# Nanobody substitutions at the surface of a Microvirga helix-turn-helix regulator

A helical glutamate, with hydrophobic residues on neighboring turns, marks the site considered here. It belongs to a helix-turn-helix transcriptional regulator from Microvirga, and the binder is a 115-residue nanobody. Every structure and binding effect described is a computational prediction, with no measurement behind it.

Target sequence: MMLTHQKLWQAIDTVAENCSLTASGLARKCGLDATTFNASKRISPDGRERWPSTETLSKVLEVAGMDLVAFGELVNSLPENPKPQPQKRRREIVQEAAKA

Starting nanobody: QVQLQESGGGLVQAGGSLRLSCAVSGITLSTVNLYWYRQAPGKQRELVAIILKNGLTRYADSAKGRFTISRDNTKNTVYLQMDNLKPEDTAVYYCNAFTRSGNYWGQGTQVTVSS

Computed backbone of the complex, before any changes:
């Protein structure tokens, strides 16, 4: 199985979820800016894929208490070609955030 | 439909032992990796132990030497044997299966270790 940009970020999202953390919560636990794992930071404005550094990944695994074997098996459990993610009702979520 | 159900939690004195069970339905244990997580009040949920589909096991540092994960494929059940329990092991313990079809969690079982 090849590690892809999509699978790596999905794995990081799964780590956060399994640790009962938001993406910003995981970033803060890693000692990083709270927006580091935001979806908007994963692809640059010109369409280039942005991968987390190896150092960042190491911090994620430390927070999760995972070694590389455990992380690799988590990655191998991801869908091969995930369908478009079940969209939260984006309009409703954006309207809720705008009210805050 | 995949369901996970933990049991075996309770109150135990420090130094004691408990065995947790995770009864699994809707999937075959030998096809999935299974995880034990725990969450104490006010803390993030943390990984405790893993049994991989190929039978290999992995442990968090806090669990090594005291906890043993195992499975019985004929009963479709995963176990966590917890020995030499300490007050800091007090938490709700969760069974988790992360699979291509979904990320499945049990409801949790409370373990309380008194000093």
């Amino acid at each position: 199985m090849m590690l892809t940009h999509q699978k790596l970020w999905q794995a990081i999202d799964t780590v956060a979820e399994n640790c009962s953390l938001t993406a910003s919560g995981l970033a803060r636990k890693c000692g990083l800016d709270a927006t580091t794992f935001n979806a908007s930071k994963r692809i640059s404005p010109d369409g280039r894929e942005r991968w987390p550094s190896t150092e960042t990944l190491s911090k994620v695994l430390e927070v999760a208490g995972m070694d590389l074997v455990a992380f690799g098996e988590l990655v191998n459990s991801l869908p091969e070609n995930p369908k478009p993610q079940p969209q939260k009702r984006r309009r409703e979520i954006v309207q809720e955030a705008a009210k805050a | 439909q995949v369901q996970l159900q933990e049991s075996g939690g309770g109150l135990v004195q420090a130094g004691g032992s408990l065995r947790l069970s995770c009864a699994v339905s809707g999937i075959t244990l030998s096809t999935v990796n299974l995880y034990w997580y725990r969450q104490a009040p006010g803390k993030q949920r943390e990984l405790v132990a893993i049994i991989l589909k190929n039978g290999l096991t992995r442990y968090a540092d806090s669990a090594k030497g005291r906890f043993t994960i195992s499975r019985d494929n004929t009963k479709n059940t995963v176990y966590l044997q917890m020995d030499n329990l300490k007050p800091e092991d007090t938490a709700v313990y969760y069974c988790n299966a992360f699979t291509r079809s979904g990320n499945y969690w049990g409801q949790g079982t409370q373990v309380t270790v008194s000093s």

Numbering is sequential along each chain and follows no antibody scheme. The glutamate, target Glu73, initially hydrogen-bonds to binder Asn33 in CDR1 and lies against Leu52 in CDR2, while binder Arg58 forms a salt bridge with target Asp67. In CDR3, Phe98 rests on target Thr14, Leu74, Ser77 and Leu78, and Arg100 pairs with target Glu80. Binder Tyr37, Arg45, Asn103 and Trp105 gather around target Asn18. Each round alters the parent, meaning the best nanobody so far.

1. With tyrosine in place of Ile50 and leucine in place of Asn103, predicted affinity declines sharply from the parent, and the substitutions are dropped. No reliable complex emerges. In the parent, Ile50 of CDR2 only grazes target Ala70, and Asn103 hydrogen-bonds to target Asn18. Leucine's side chain cannot make that bond, though the bulkier tyrosine could also be responsible.

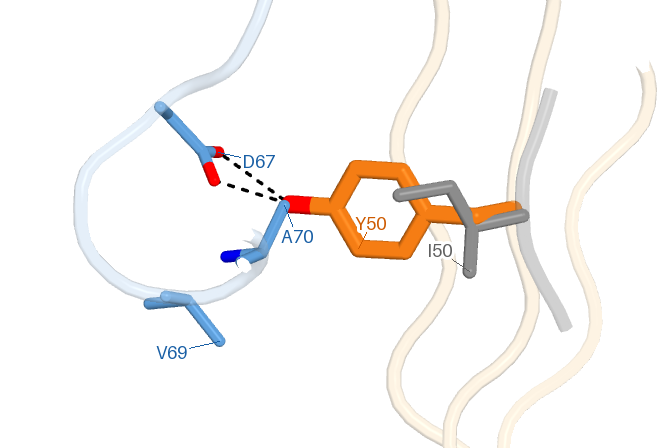
Tyrosine in place of Ile50 near target Asp67, Val69 and Ala70, with the old side chain gray, the new one orange and target residues blue. The close-ups each come from a single predicted structure, whose polar contacts are dashed; the description keeps to bonds found in a majority of the models.

2. For tyrosine in place of Asn33 and proline in place of both Leu52 and Asn103, the predicted effect on binding is strongly unfavorable, and the parent stands. The variant cannot be placed with confidence. Both contacts with target Glu73 and a hydrogen bond to target Asn18 are at stake, and prolines may also distort the loops by restricting their backbones.

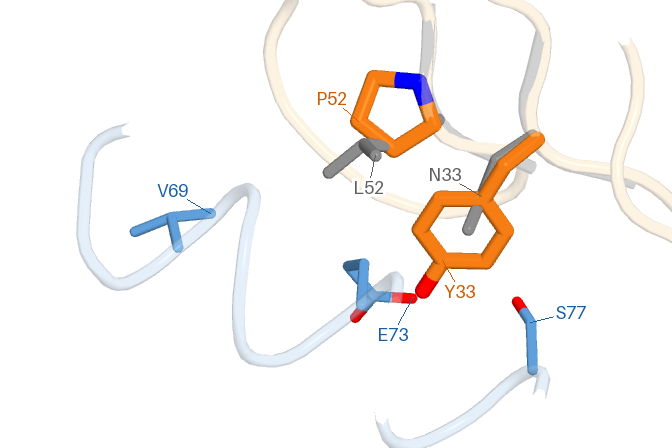
Tyrosine in place of Asn33 and proline in place of Leu52, overlaid on the parent's pose with target Val69, Glu73 and Ser77.

3. Introducing tyrosine in place of Asn33, leucine in place of Phe98 and asparagine in place of Arg100 decreases predicted affinity, so none is kept. Tyr33 preserves the hydrogen bond to target Glu73 and adds packing there and on target Asn76 and Ser77. However, Leu98 falls short of target Leu78, and Asn100 gives up arginine's salt bridge to target Glu80 and its bonds to the target backbone. The CDR3 losses plausibly outweigh the CDR1 gain.

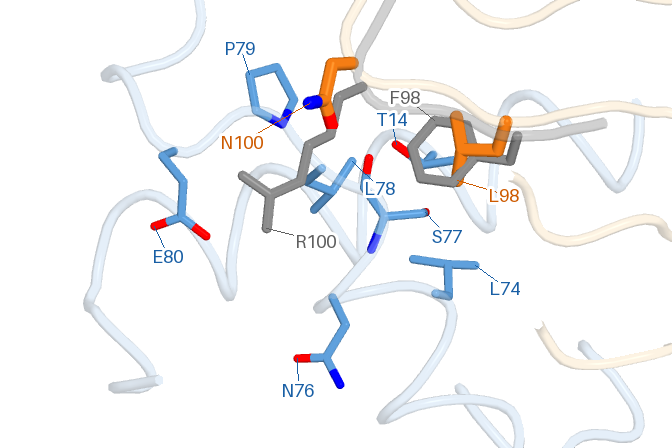
Leucine in place of Phe98 and asparagine in place of Arg100, with target Thr14, Leu74, Ser77, Leu78 and Glu80.

4. Leucine in place of Ile50, glycine in place of Leu52 and glutamine in place of Arg58 send predicted affinity far down, and the parent is retained. The binding geometry becomes uncertain. Glycine has no side chain to lay against target Glu73, and neutral glutamine cannot reproduce the salt bridge to target Asp67, so CDR2 may lose both supports together.

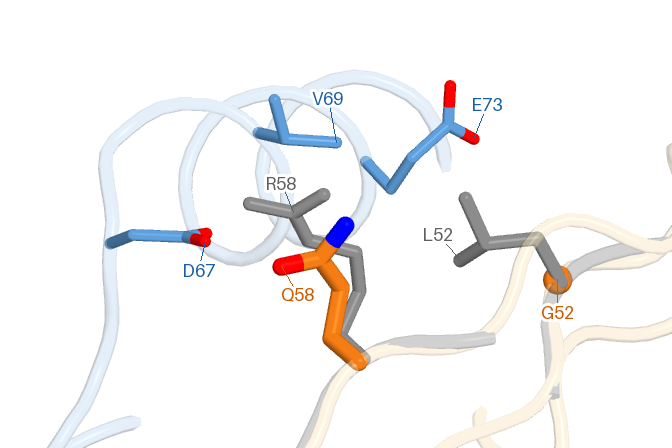
Glutamine in place of Arg58 and glycine in place of Leu52, overlaid on the parent's pose with target Asp67, Val69 and Glu73.

5. If the binder carries phenylalanine in place of Leu52 and glutamine in place of Phe98, it is predicted to bind much more strongly, and this variant becomes the parent. Where leucine met only target Glu73, the broader ring also covers target Val69 and Ala70, a nonpolar patch well suited to it. Gln98 keeps contact with target Leu74 and Leu78 but no longer packs against Thr14 or Ser77. Binder Leu47, in the framework, newly settles on target Met66. The wider hydrophobic coverage is a plausible explanation, although the two substitutions are not separated.

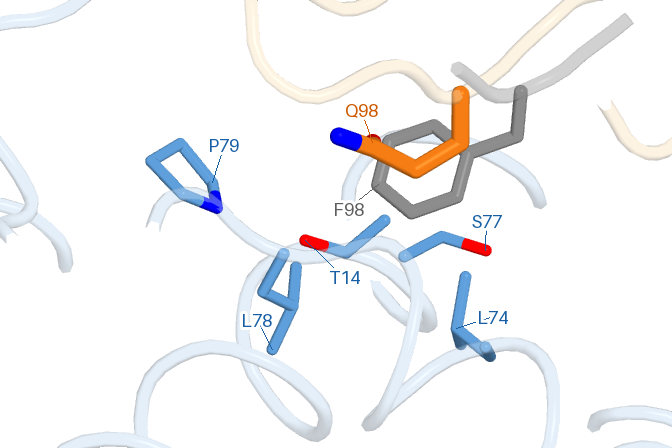
Glutamine in place of Phe98, with target Thr14, Leu74, Ser77, Leu78 and Pro79.

6. When glutamine in place of Tyr35, glycine in place of Asn103 and tryptophan in place of Tyr104 are introduced, the predicted complex is much weaker, and the variant is set aside. Its pose is unresolved. Glycine removes the amide that, in this parent, hydrogen-bonds to target Glu17 and Asn18. Tyr35 of CDR1 only brushes target Met66 and Leu74, and Tyr104 of CDR3 makes no lasting contact, so Asn103 is the most evident loss.

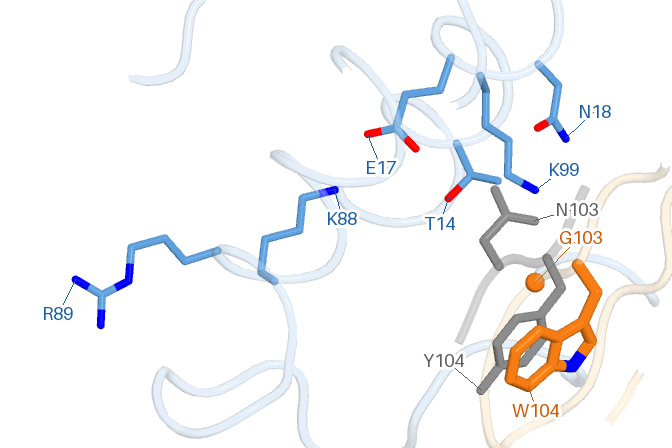
Glycine in place of Asn103 and tryptophan in place of Tyr104, with target Thr14, Glu17, Asn18, Lys88, Arg89 and Lys99.

7. With phenylalanine in place of Tyr35, isoleucine in place of Arg58 and glutamate in place of Thr99, predicted affinity falls well below that of the parent, which is kept. No trustworthy pose is found. Isoleucine might still meet target Val69 but cannot pair with Asp67. Thr99 of CDR3 lies lightly against target Ser77 and Pro79, and glutamate there may be unwelcome beside an already acidic surface.

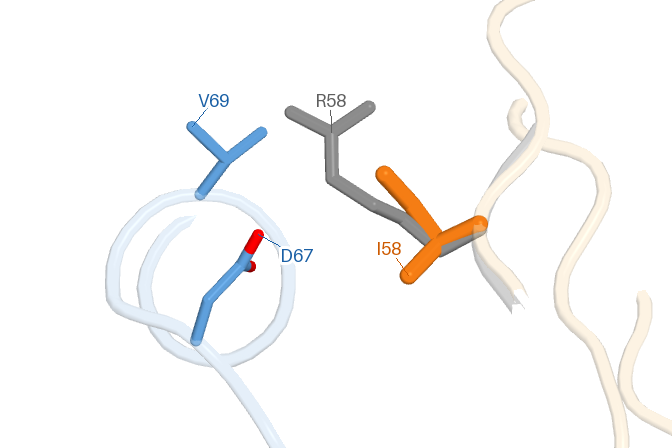
Isoleucine in place of Arg58, overlaid on the parent's pose with target Asp67 and Val69.

8. For aspartate in place of Thr28 and isoleucine in place of Leu29, the predicted effect on binding is essentially null, and neither is adopted. These CDR1 positions have no persistent target contact before or after, which probably explains their tolerance. Binder Gln98 loses its packing on target Leu78 at no evident cost.

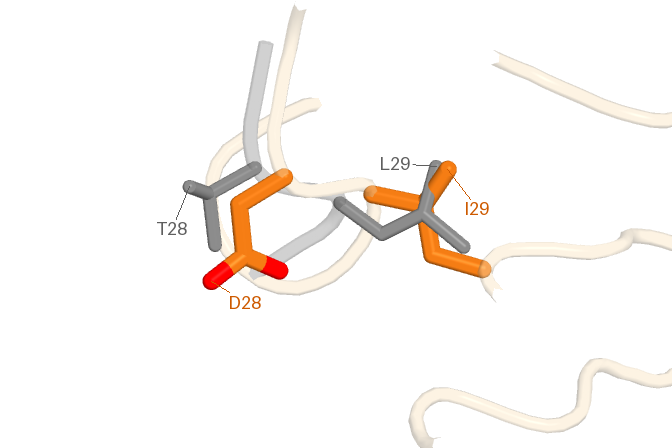
Aspartate in place of Thr28 and isoleucine in place of Leu29, with no target residue near enough to be drawn.

9. Introducing lysine in place of Phe52 and tryptophan in place of Tyr104 greatly decreases predicted affinity, leaving the parent in place. The model settles on no dependable arrangement. Lysine might seem a natural partner for target Glu73, but it removes the ring covering target Val69 and Ala70 and puts a charge beside them. Since Tyr104 has no stable contact, position 52 is the likelier cause.

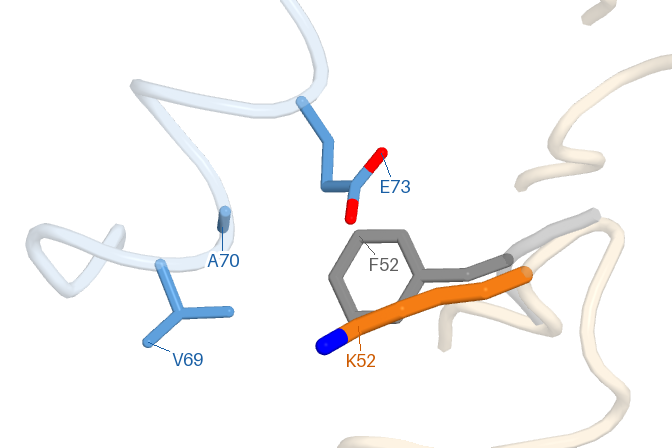
Lysine in place of Phe52, with target Val69, Ala70 and Glu73.

10. Leucine in place of Tyr35 and phenylalanine in place of Thr99 bring predicted affinity steeply down, and both are discarded. The complex cannot be modelled with confidence. Both original residues touch the target only lightly, so the contacts do not explain the loss. These positions may help shape the nanobody's binding face.

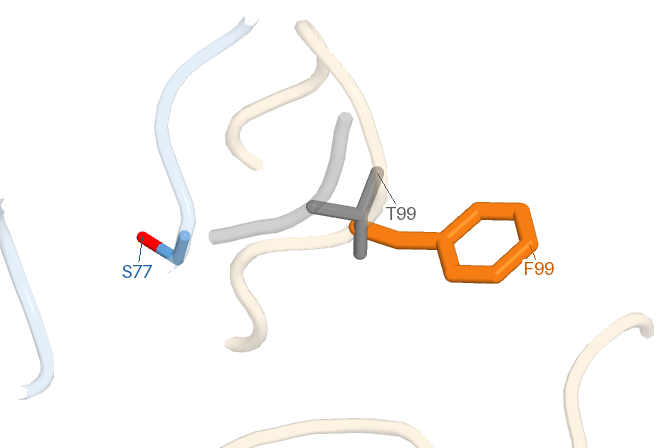
Phenylalanine in place of Thr99, with target Ser77.

11. If the binder carries serine in place of Thr28, asparagine in place of Val32 and serine in place of Arg100, it is expected to bind less strongly, so the parent continues. The two CDR1 positions still have no regular contact with the target. Ser100 loses the salt bridge to target Glu80 and merely skims target Ser77 and Pro79. As in round 3, a short side chain here accompanies a decline, suggesting that reach matters.

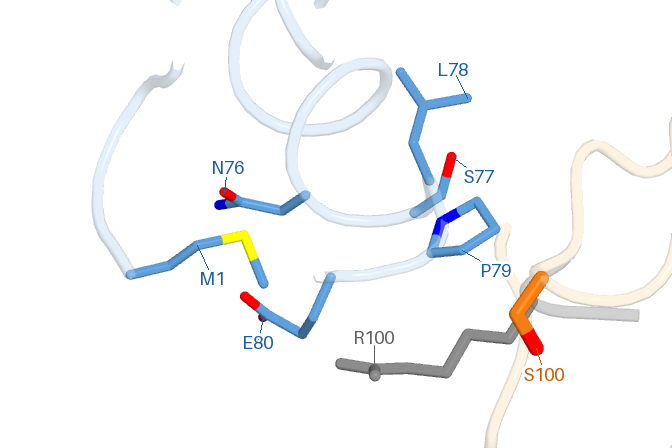
Serine in place of Arg100, with target Asn76, Ser77, Leu78, Pro79 and Glu80.

12. When leucine in place of Phe52 and serine in place of Gly102 are introduced, the computed complex is far weaker, and the variant is rejected. No convincing pose results. Restoring leucine presumably uncovers target Val69 and Ala70, which supports a role for the ring. Gly102 has no steady contact, but it may permit a CDR3 turn that serine disfavors.

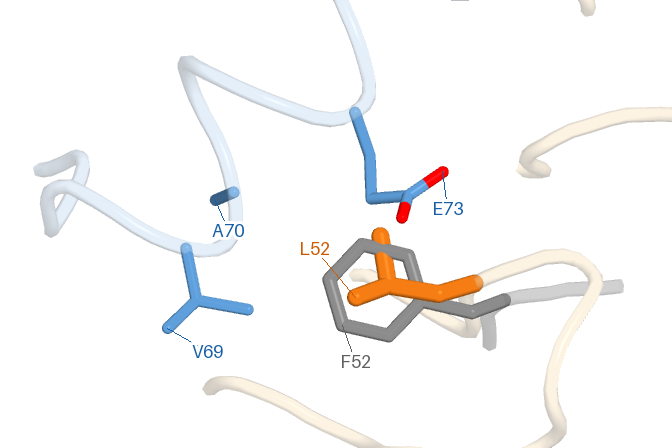
Leucine in place of Phe52, with target Val69, Ala70 and Glu73.

13. With tyrosine in place of Asn33, histidine in place of Lys53 and alanine in place of Asn96, predicted affinity drops far below the parent's, and nothing is carried forward. The variant's position on the target is uncertain. Lys53 of CDR2 and Asn96 of CDR3 make only glancing contact with target Glu73 and Asn18, respectively. Tyr33 could hydrogen-bond to target Glu73 in round 3, so the contacts single out no cause.

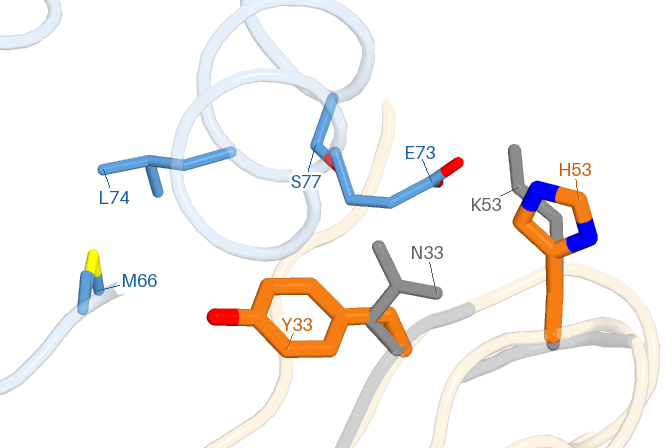
Tyrosine in place of Asn33 and histidine in place of Lys53, overlaid on the parent's pose with target Met66, Glu73, Leu74 and Ser77.

14. For leucine in place of both Phe52 and Gln98, with aspartate in place of Asn103, the predicted effect is highly unfavorable, and the parent is unchanged. No pose is well supported. Leucine should suit target Leu74 and Leu78, which Gln98 contacts. The likelier problems are the missing ring at 52 and Asp103, which exchanges a hydrogen-bond donor for a negative charge near target Glu17.

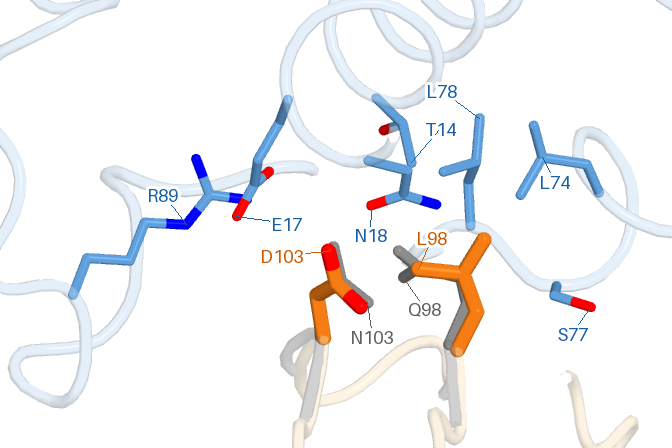
Leucine in place of Gln98 and aspartate in place of Asn103, overlaid on the parent's pose with target Thr14, Glu17, Asn18, Leu74 and Leu78.

15. Introducing glutamate in place of Ser101 and tryptophan in place of Tyr104 leaves predicted affinity about unchanged, and the parent stays. Neither CDR3 position engages the target consistently in either form. The salt bridge from binder Arg100 to target Glu80 disappears, suggesting that it is dispensable. The tolerance of Trp104 also points toward its companion substitutions as the trouble in rounds 6 and 9.

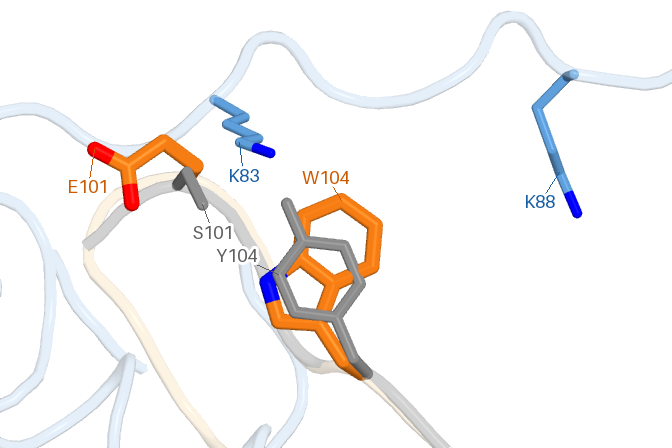
Glutamate in place of Ser101 and tryptophan in place of Tyr104, with target Lys83 and Lys88.

16. Aspartate in place of Thr28, asparagine in place of Val32 and aspartate in place of Asn33 move predicted affinity up, and this variant becomes the parent. Positions 28 and 32 still make no sustained contact. Asp33 trades the hydrogen bond to target Glu73 for a close approach of like charges, ordinarily a penalty. Meanwhile, binder Lys53 gains a salt bridge to that glutamate. The aspartate may help position the lysine between the two acids, but no substitution can be credited individually.

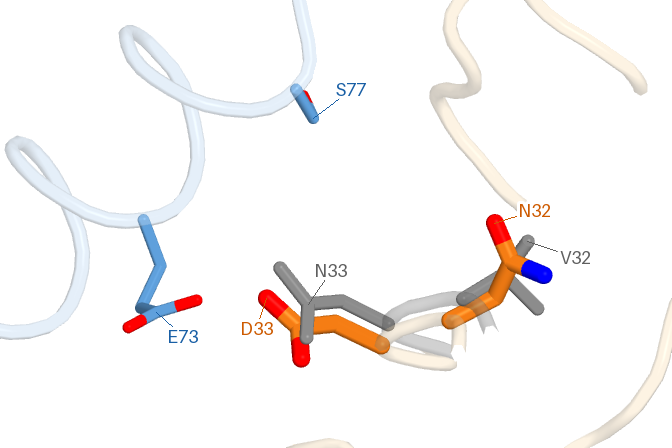
Aspartate in place of Asn33 and asparagine in place of Val32, with target Glu73 and Ser77.

17. If the binder carries threonine in place of Asp33 and glutamate in place of Tyr35, it is predicted to bind far less strongly, and neither is retained. No credible complex forms in the model. Threonine removes the like charge beside target Glu73, but glutamate brings a new charge toward hydrophobic target Met66 and Leu74. Burying it could be costly, although every replacement of Tyr35 accompanies a large decline, hinting that tyrosine itself matters.

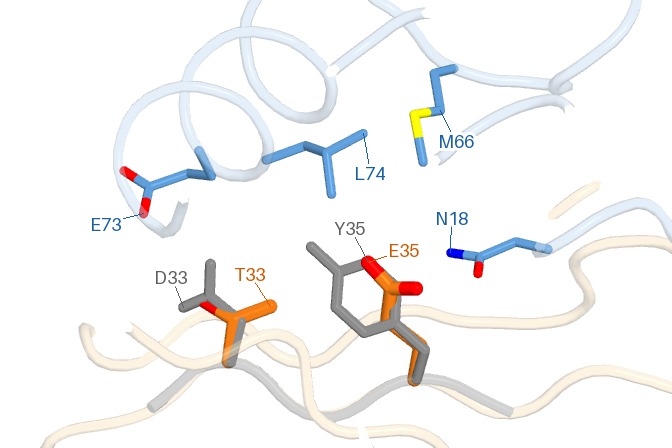
Glutamate in place of Tyr35 and threonine in place of Asp33, overlaid on the parent's pose with target Asn18, Met66, Glu73 and Leu74.

18. When leucine in place of Gln98 and tyrosine in place of Arg100 are introduced, the predicted complex is scarcely different, so the parent is kept. Leu98 loses a backbone hydrogen bond to target Ser77 but packs on it and on target Thr14, as well as Leu74 and Leu78. Tyr100 leaves target Glu80 for Leu78 and Pro79, preserving its own main-chain bond to Ser77. Added packing appears to offset the lost polar contacts.

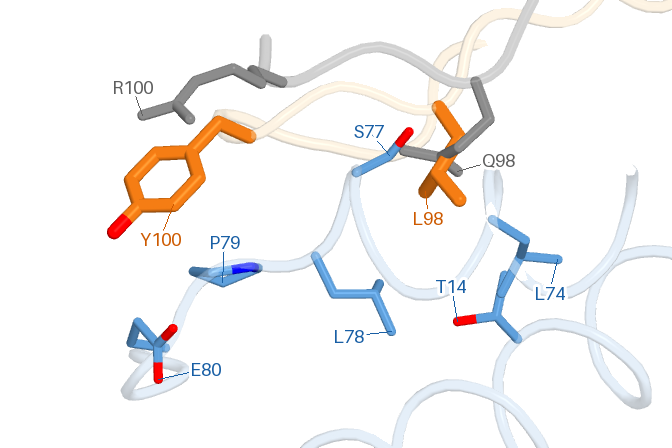
Leucine in place of Gln98 and tyrosine in place of Arg100, with target Thr14, Leu74, Ser77, Leu78, Pro79 and Glu80.

19. With histidine in place of Phe52, tyrosine in place of Lys53 and histidine in place of Thr99, predicted affinity declines greatly, and the parent stands. The pose is again indeterminate. Histidine offers a smaller, more polar ring to target Val69 and Ala70, and tyrosine cannot maintain the salt bridge to target Glu73. Either could contribute, as could enlarging Thr99 beside target Ser77 and Pro79.

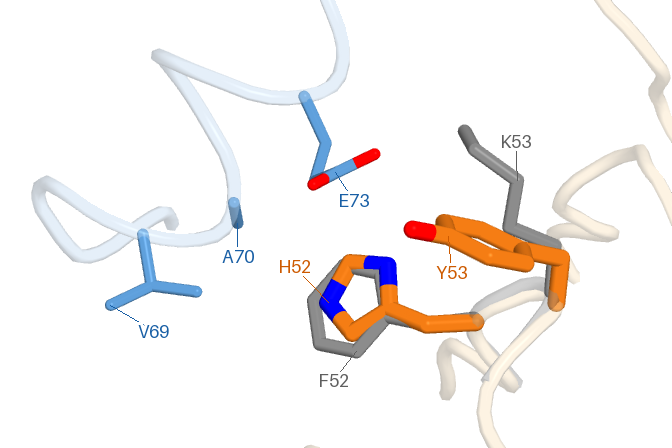
Histidine in place of Phe52 and tyrosine in place of Lys53, overlaid on the parent's pose with target Val69, Ala70 and Glu73.

The best design is that of round 16, which differs from the start by Asp28, Asn32, Asp33, Phe52 and Gln98. Its interface is confidently modelled, and its predicted binding is far stronger than the starting nanobody's.

Final nanobody: QVQLQESGGGLVQAGGSLRLSCAVSGIDLSTNDLYWYRQAPGKQRELVAIIFKNGLTRYADSAKGRFTISRDNTKNTVYLQMDNLKPEDTAVYYCNAQTRSGNYWGQGTQVTVSS

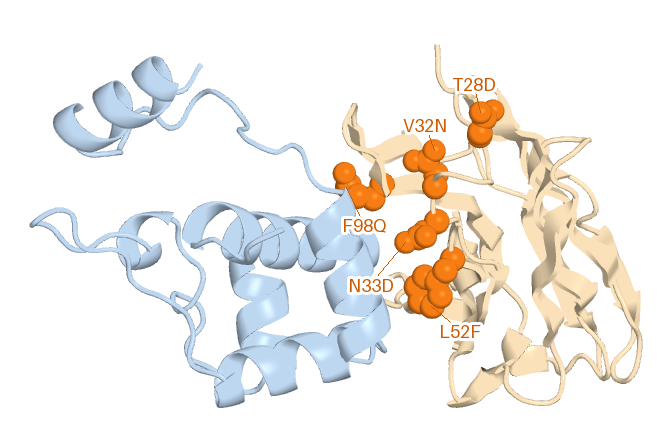
The final complex, with the target pale blue, the binder pale orange and the side chains that differ from the start as orange spheres.

Because substitutions always come in groups, the preferences of individual positions remain inferences. The predictions favor a nonpolar aromatic ring at binder position 52 over target Val69 and Ala70, flanked by positive side chains at 53 and 58 for target Glu73 and Asp67. Binder Asp33 is compatible with this arrangement despite its charge. In CDR3, glutamine or leucine at 98 can cover target Leu74 and Leu78, and position 100 appears to need a large side chain, arginine or tyrosine, more than a salt bridge. Around target Asn18, the favored designs keep the amide of binder Asn103 and the framework contacts of Tyr37, Arg45 and Trp105. Framework Gln44 and Leu47, against target Leu21 and Met66, complete the interface, though none of these five framework residues is varied.

The predictions argue against small or polar residues at binder position 52, short ones at 100, and loss of Arg58 or Asn103. They also counsel caution at Tyr35, Ile50 and Thr99, whose replacements all accompany large predicted losses despite their light contacts.